# Antibody replacements at the surface of Cas2

The target is the CRISPR-associated endoribonuclease Cas2 from Actinomycetes.

Target sequence: MWAIVMFDLPVQTKEQRREATAYRHLLKDLGFQMVQLSVYARYSVTSATSLRLASTLSAYLPKGGEVRILRVTDRQWSQGFRFCNGDPSDIEQAPAPLLLF

Starting antibody Fv, with heavy chain (HC) and light chain (LC) each numbered sequentially: VH: QVQLVQSGAEVKKPGASVKVSCKASGYIDGYMGISWVRQAPGQGIEWMGWISFQYGNTNYAQKVQGRVTMTTDRSTSTAYMDLRSLRSDDTAVYYCARLYFVSTPKNPNPLGMDVWGQGTTVTVSS VL: DVVMTQSPLSLPVTLGQPASISCRSSQSLLDEDGNSMLNWFQQRPGQSPRRLIYKASNRASGVPDRFSGSGSGTDFTLKISRVEAEDVGFYYCMQAIGLPQTFGGGTKVEIK

Folding the sequences together gives this model.
Amino acid sequence: MWAIVMFDLPVQTKEQRREATAYRHLLKDLGFQMVQLSVYARYSVTSATSLRLASTLSAYLPKGGEVRILRVTDRQWSQGFRFCNGDPSDIEQAPAPLLLF
Amino acid sequence: QVQLVQSGAEVKKPGASVKVSCKASGYIDGYMGISWVRQAPGQGIEWMGWISFQYGNTNYAQKVQGRVTMTTDRSTSTAYMDLRSLRSDDTAVYYCARLYFVSTPKNPNPLGMDVWGQGTTVTVSS
Amino acid sequence: DVVMTQSPLSLPVTLGQPASISCRSSQSLLDEDGNSMLNWFQQRPGQSPRRLIYKASNRASGVPDRFSGSGSGTDFTLKISRVEAEDVGFYYCMQAIGLPQTFGGGTKVEIK
Repeated sequence: MWAIVMFDLPVQTKEQRREATAYRHLLKDLGFQMVQLSVYARYSVTSATSLRLASTLSAYLPKGGEVRILRVTDRQWSQGFRFCNGDPSDIEQAPAPLLLF
Repeated sequence: QVQLVQSGAEVKKPGASVKVSCKASGYIDGYMGISWVRQAPGQGIEWMGWISFQYGNTNYAQKVQGRVTMTTDRSTSTAYMDLRSLRSDDTAVYYCARLYFVSTPKNPNPLGMDVWGQGTTVTVSS
Repeated sequence: DVVMTQSPLSLPVTLGQPASISCRSSQSLLDEDGNSMLNWFQQRPGQSPRRLIYKASNRASGVPDRFSGSGSGTDFTLKISRVEAEDVGFYYCMQAIGLPQTFGGGTKVEIK
């Protein structure tokens, strides 16, 4: 199961840019990796809901920001397409089971 | 060692408001927040909401949504819970409790309520 | 809301004997890492709660080793291996998986 976070944060002022950087650091601290600018993903070994992560992400959302959390199955994730300058490329893979445990 | 010290007991009439303070002594982490709960006489514990210290973001329980405002003052390390339009069923002991929003080596239990204030008794009677 | 159900409501025990308290959740408390996000609290008469156990089985700092937690997912148990006089009071489970944060109804432990 993959958790996908998408956000839109204000970045017009120096303060807002600092807050947006802090939000990216928070996502990394929660175990997310960047897949695209403002799109982060994290693999879950359980089918657990993302309610705990949602609580944390809302607690640290900068003023004027928006965040969405979606979940996709391993099958839905693996069947996705990724293109780089017209070339298909591999989608991000789930961690190996030994690396998870 | 972190301690949470709350303001003293309050007696209020229906329709009034109450503001309870919760002062944290010791180190304030960037991922720290305060959760507020209450315990009516002879009843269990009911969650009211939480606030983060970073930006003052809040989440309120549905039952008190629209009547509660939680705030922080980072300069004094103090959290506040303001409950308006008091009713007799708001009579309870109100507690603040520390929580962390991210697991760290020092605080491995996010959302865990690891340190509690001493409680503030609020009595609402006519 | 995640409903937390404790049993028994009252638990009279003899000093030096074991005690066991059950907590059940209406939903799984497993987080994305496989941790069971359940806490146990002790509330002695006239005092605020204090945390005993976090993540179902980890003792908080300063908690005697006669307290232990077990269980995973939806079914959890707090055990006191040898009850002492100071263990009198109320015990609550709490889920830490989401909002609202919800507690069990409590279990009164008393010496008979």

Every structure and outcome below is a computed prediction, and none has been checked by experiment.

## HC Y31 and CDR-L1

Q: What does HC Y31W/N57D with LC G34Y do to the starting design?

A: Computed binding goes down sharply. In the incumbent, HC Y31 lies against target L26 and Y60 and hydrogen-bonds to D29, HC N57 bonds to the target backbone at S58, A59 and L61, and LC G34 grazes target V45 and T46. The mutant has no reliable placement. Aspartate cannot donate hydrogen bonds as asparagine does, which may contribute.

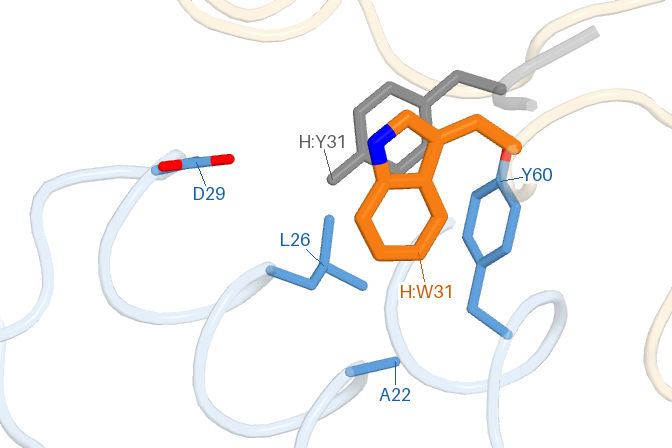
HC Y31W with target A22, L26, D29 and Y60; in close-ups, old side chains are gray, new ones orange and target residues blue. These views use one predicted model apiece and draw its polar contacts as dashes; the description keeps to bonds found in a majority of the models.

Q: How does HC P110A with LC D33R/G34R fare?

A: It is predicted to bind far more weakly. HC P110 only brushes target R52, but LC D33 forms a salt bridge with target R42. The mutant cannot be docked with confidence, perhaps because its new arginines bring positive charge to an already positive patch.

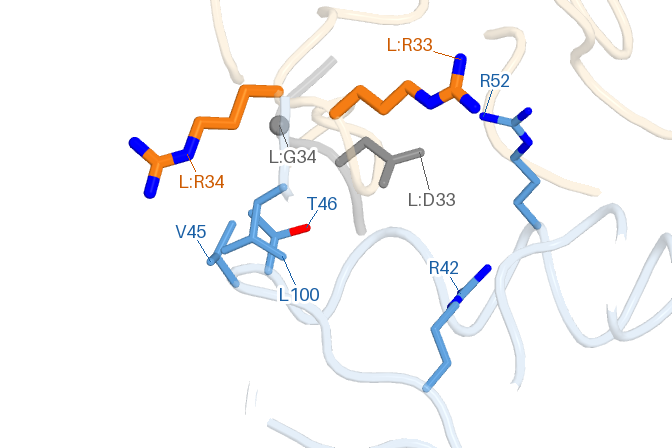
LC D33R/G34R with target R42, V45, T46, R52 and L100.

Q: What about LC D33N/G98S?

A: The pair is expected to hurt. In CDR-L3, LC S98 touches target L51 more fully than glycine does. However, uncharged LC N33 gives up the bridge to target R42, and neighboring LC E32 loses contacts with target V45 and L53, suggesting a looser CDR-L1.

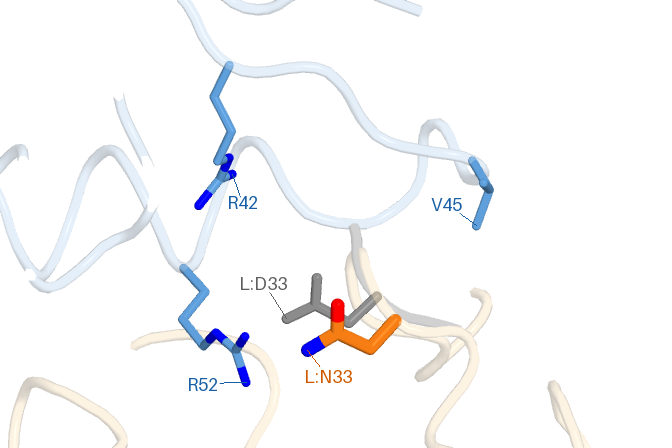
LC D33N with target R42, V45 and R52.

## The heavy chain along target L26, D29 and Y60

Q: What follows from HC V102E with LC A96M?

A: This mutant is predicted to be severely damaging. HC V102, in CDR-H3, rests against target D29 and L30, while LC A96 just reaches target R52. No dependable structure emerges, but a glutamate beside an aspartate and a leucine plausibly suits neither neighbor.

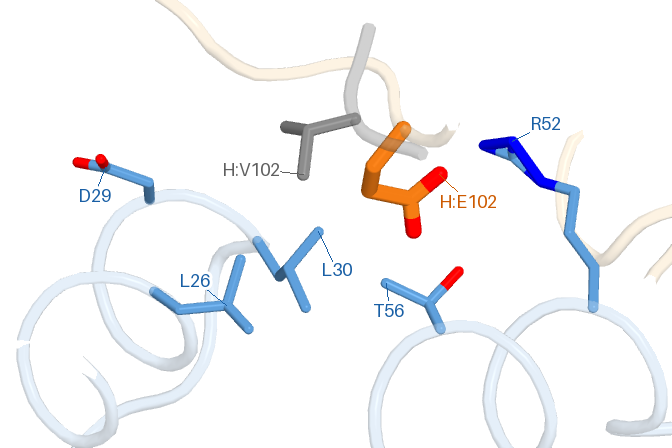
HC V102E with target L26, D29, L30, R52 and T56.

Q: And HC Y31K/S52L/N57A?

A: Computed binding drops steeply, and the mutant's position is uncertain. The replacements remove the HC Y31 ring from target L26 and Y60, along with the CDR-H2 side chains that hydrogen-bond to the target backbone around A59. Their separate effects cannot be told apart.

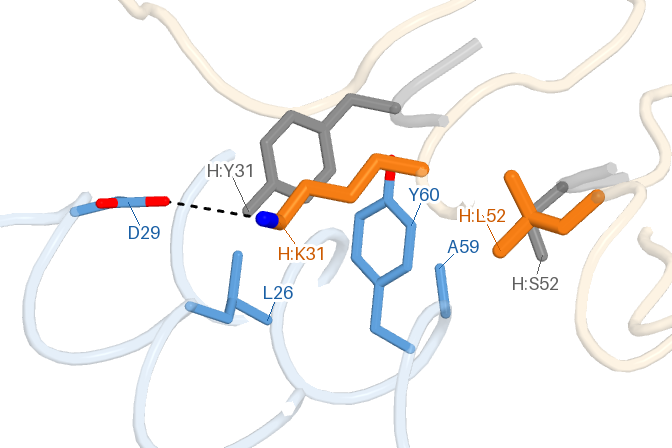
HC Y31K/S52L with target L26, D29, A59 and Y60.

Q: What happens with HC Y31S and LC D33G?

A: The combination is predicted to be neutral, so the starting design remains the incumbent. HC S31 loses the tyrosine's side-chain contacts but keeps its main-chain hydrogen bond to target Y60, which HC V102 now also touches. LC G33 leaves target R42, and LC E32 takes over that salt bridge. Neighbors may be compensating for both losses.

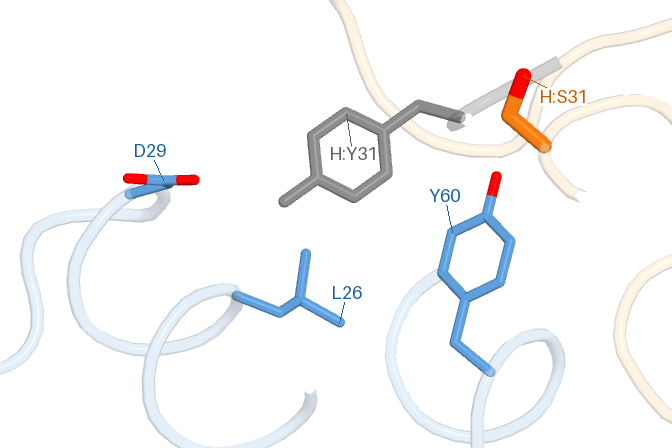
HC Y31S with target L26, D29 and Y60.

## The CDR3 loops and the surroundings of target R52

Q: What is the effect of HC T104I with LC L99P?

A: The mutant is predicted to bind more tightly and becomes the incumbent, carrying both replacements forward. Direct contacts do not explain this: HC 104 has no lasting contact before or after, and LC P99 touches target S55 less than leucine does. CDR-H3 may settle differently, since HC F101 gains a main-chain bond to target Y60 and HC V102 meets target T56 and Y60. Meanwhile HC Y31 lets go of target L26 and D29.

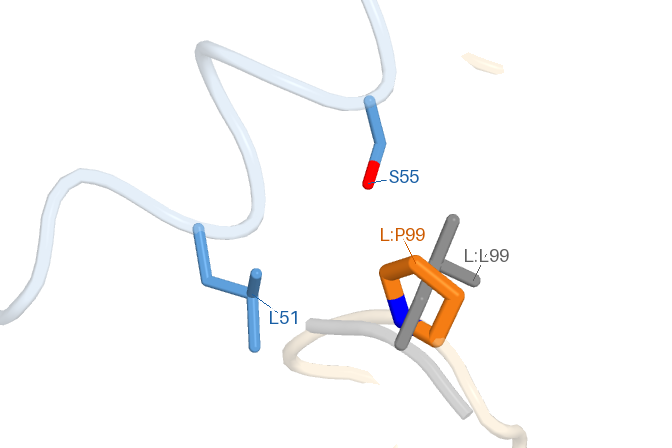
LC L99P with target L51 and S55.

Q: How does HC P110M with LC D31N/E32L compare?

A: It is expected to hurt badly. In the incumbent, HC P110 leans on target R52, LC D31 forms a salt bridge with that arginine, and LC E32 contacts target S44 and L53. The mutant finds no convincing arrangement, possibly because CDR-L1 sheds negative charge near target R42 and R52.

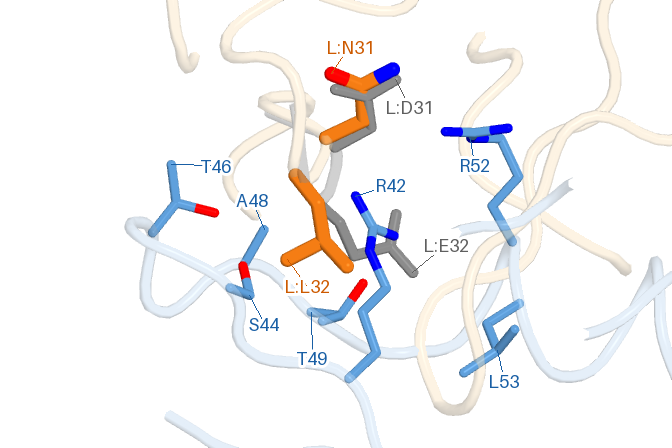
LC D31N/E32L, laid onto the incumbent's pose, with target R42, S44, T46, A48, T49, R52 and L53.

Q: What comes of HC Y55K/F101E with LC D31G?

A: The set is predicted to be strongly deleterious, with no trustworthy complex. HC Y55 normally spreads across target E19, Y60, L61 and P62, and HC F101 covers target A59 and Y60. Charged side chains probably fit this largely nonpolar surface poorly, and LC G31 cannot pair with target R52.

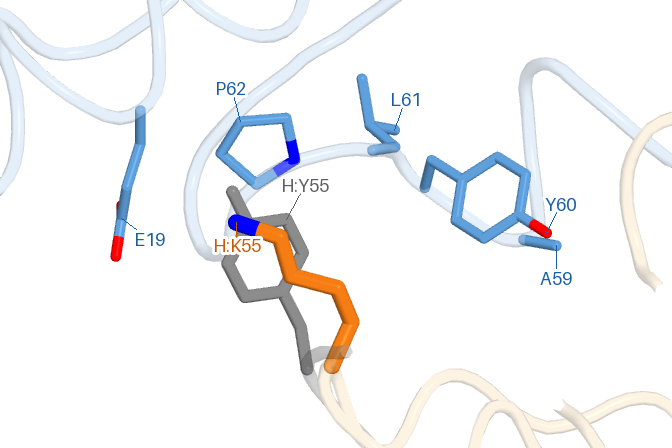
HC Y55K, laid onto the incumbent's pose, with target E19, A59, Y60, L61 and P62.

Q: Where does LC G34I/I97V/P99K leave the design?

A: Computed binding is about unchanged, and the incumbent stays. LC I34 sits against target V45 and T46, and LC K99 reaches target L51. LC V97 shifts its backbone hydrogen bond from target R52 to L51, while HC V102 loses target T56. This edge seems able to rearrange without net gain.

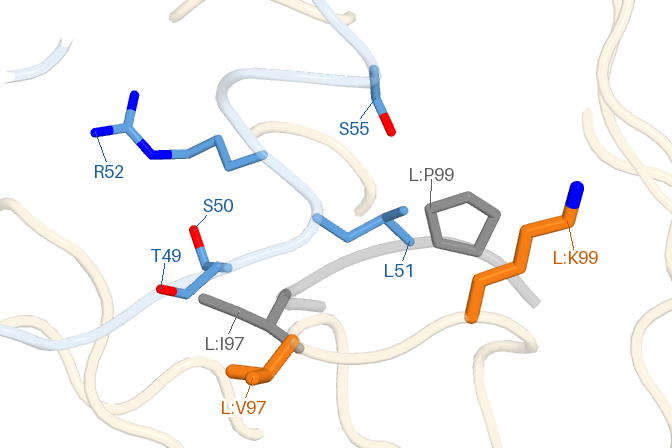
LC I97V/P99K with target T49, S50, L51, R52 and S55.

Q: What about HC F101M with LC D31G/I97F?

A: Much weaker binding is predicted. HC M101 preserves the phenylalanine's contacts with target T56, A59 and Y60, and LC F97 lies against target R52. But LC G31 loses both the R52 salt bridge and the bond to target T46, and HC S52 detaches from target A59. Losing LC D31 is a plausible cause, though it is not isolated.

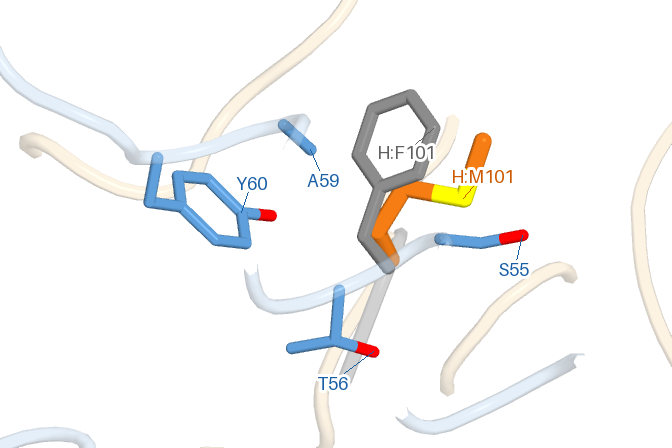
HC F101M with target S55, T56, A59 and Y60.

## CDR-H2 and the light chain around target R52

Q: How does HC Y55D with LC L30D/D31Q perform?

A: Computed binding falls a long way, and the mutant cannot be placed reliably. HC D55 would swap a broad ring for a negative charge near target E19. LC L30 only skims target A48 and T49, while LC Q31 lacks the charge that pairs with target R52.

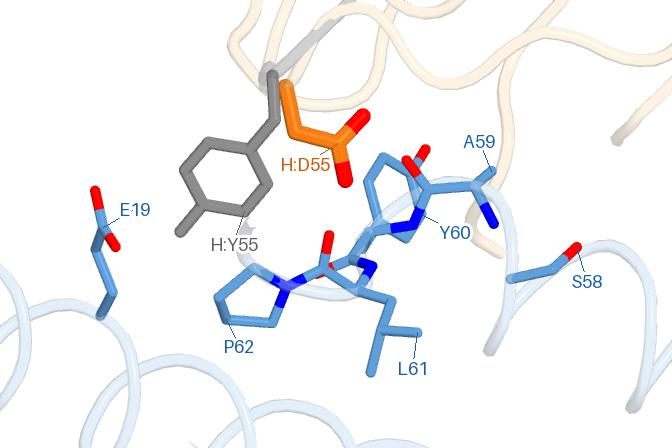
HC Y55D, laid onto the incumbent's pose, with target E19, S58, A59, Y60, L61 and P62.

Q: What does HC S52V/F101L with LC A96D bring?

A: It is predicted to be beneficial and becomes the incumbent, with all three replacements retained. Where alanine hardly meets target R52, LC D96 forms a salt bridge and a main-chain hydrogen bond. HC L101 leaves target A59 and Y60, and its backbone bonds to target R52 and T56. HC V52 trades serine's bond to target A59 for nonpolar contact with Y60. The new charge pairing is an appealing explanation, but no replacement is tested alone.

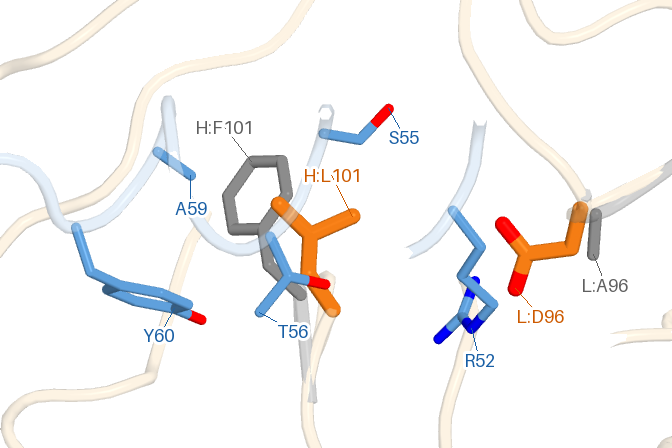
HC F101L and LC A96D with target R52, S55, T56, A59 and Y60.

Q: What results from HC Y31S/N57T with LC D33Q?

A: The mutant is predicted to bind more weakly. HC S31 keeps target Y60 but loses L26. Shorter HC T57 still bonds to the target backbone at A59, but no longer at S58 or L61. LC Q33 merely grazes target R42, which LC E32 picks up. Because similar losses at HC 31 and LC 33 are tolerated in an earlier mutant, suspicion falls on HC N57T.

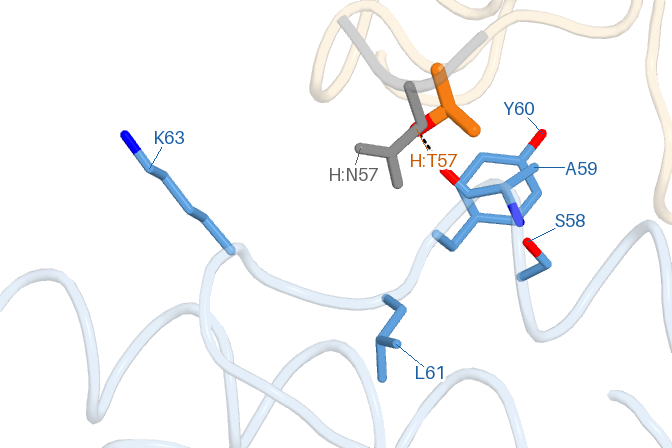
HC N57T with target S58, A59, Y60, L61 and K63.

Q: And HC P105R with LC M37F?

A: The pair is predicted to be tolerated, with no clear gain, and is not adopted. LC F37 lies against target R52 as methionine does, and HC R105 gives up proline's faint touch on target D29. New hydrogen bonds from HC Y55 and N57 to target K63 bring no evident advantage.

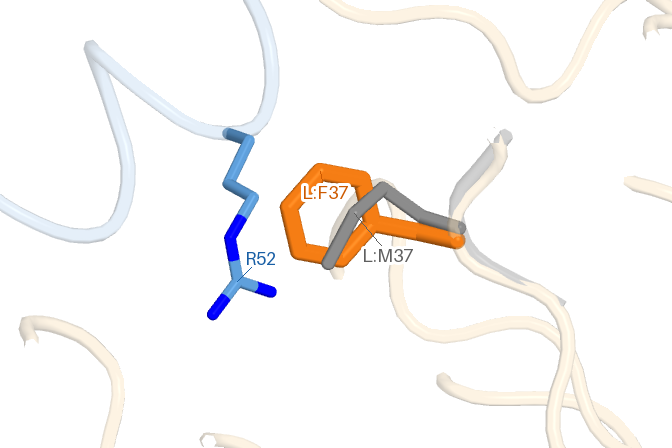
LC M37F with target R52.

## What Cas2 wants from a binder

The best design overall carries HC S52V/F101L/T104I and LC A96D/L99P. It is predicted to bind far more tightly than the starting design, with moderate confidence in its modelled interface.

Final sequences: VH: QVQLVQSGAEVKKPGASVKVSCKASGYIDGYMGISWVRQAPGQGIEWMGWIVFQYGNTNYAQKVQGRVTMTTDRSTSTAYMDLRSLRSDDTAVYYCARLYLVSIPKNPNPLGMDVWGQGTTVTVSS VL: DVVMTQSPLSLPVTLGQPASISCRSSQSLLDEDGNSMLNWFQQRPGQSPRRLIYKASNRASGVPDRFSGSGSGTDFTLKISRVEAEDVGFYYCMQDIGPPQTFGGGTKVEIK

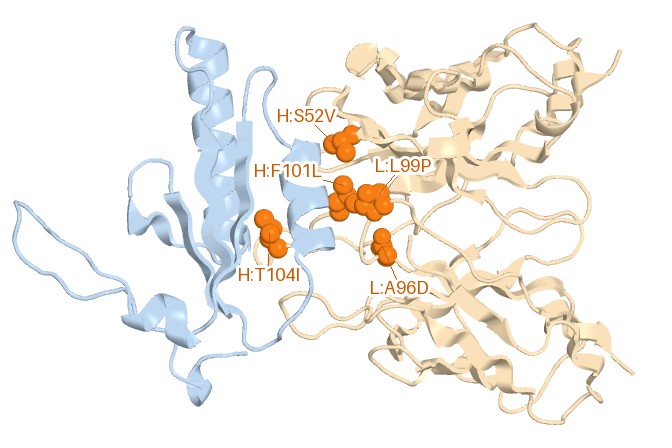
The whole final complex, with the target pale blue, the binder pale orange and side chains that differ from the start as orange spheres.

Around target A59 to P62, the predictions favor nonpolar cover and backbone recognition: an aromatic ring at HC 55, asparagine at HC 57, and hydrophobic residues at HC 50, 52, 101 and 102. HC Y31 adds contact with target L26 and Y60, although serine can be tolerated there.

Around target R42 and R52, they favor an acidic light chain. In the final design, LC D96 pairs with R52 and LC D33 with R42, while the backbones of LC D31, E32 and I97 bond to target T46, S44 and R52, respectively. HC I104, which here touches target D29, and LC P99 are also worth keeping.

The predictions argue against adding arginines at LC 33 and 34, putting charges at HC 55, 101 or 102, and replacing HC N57 or LC D31. Every mutant that does so is predicted to bind more weakly, though each carries other replacements that may share the blame.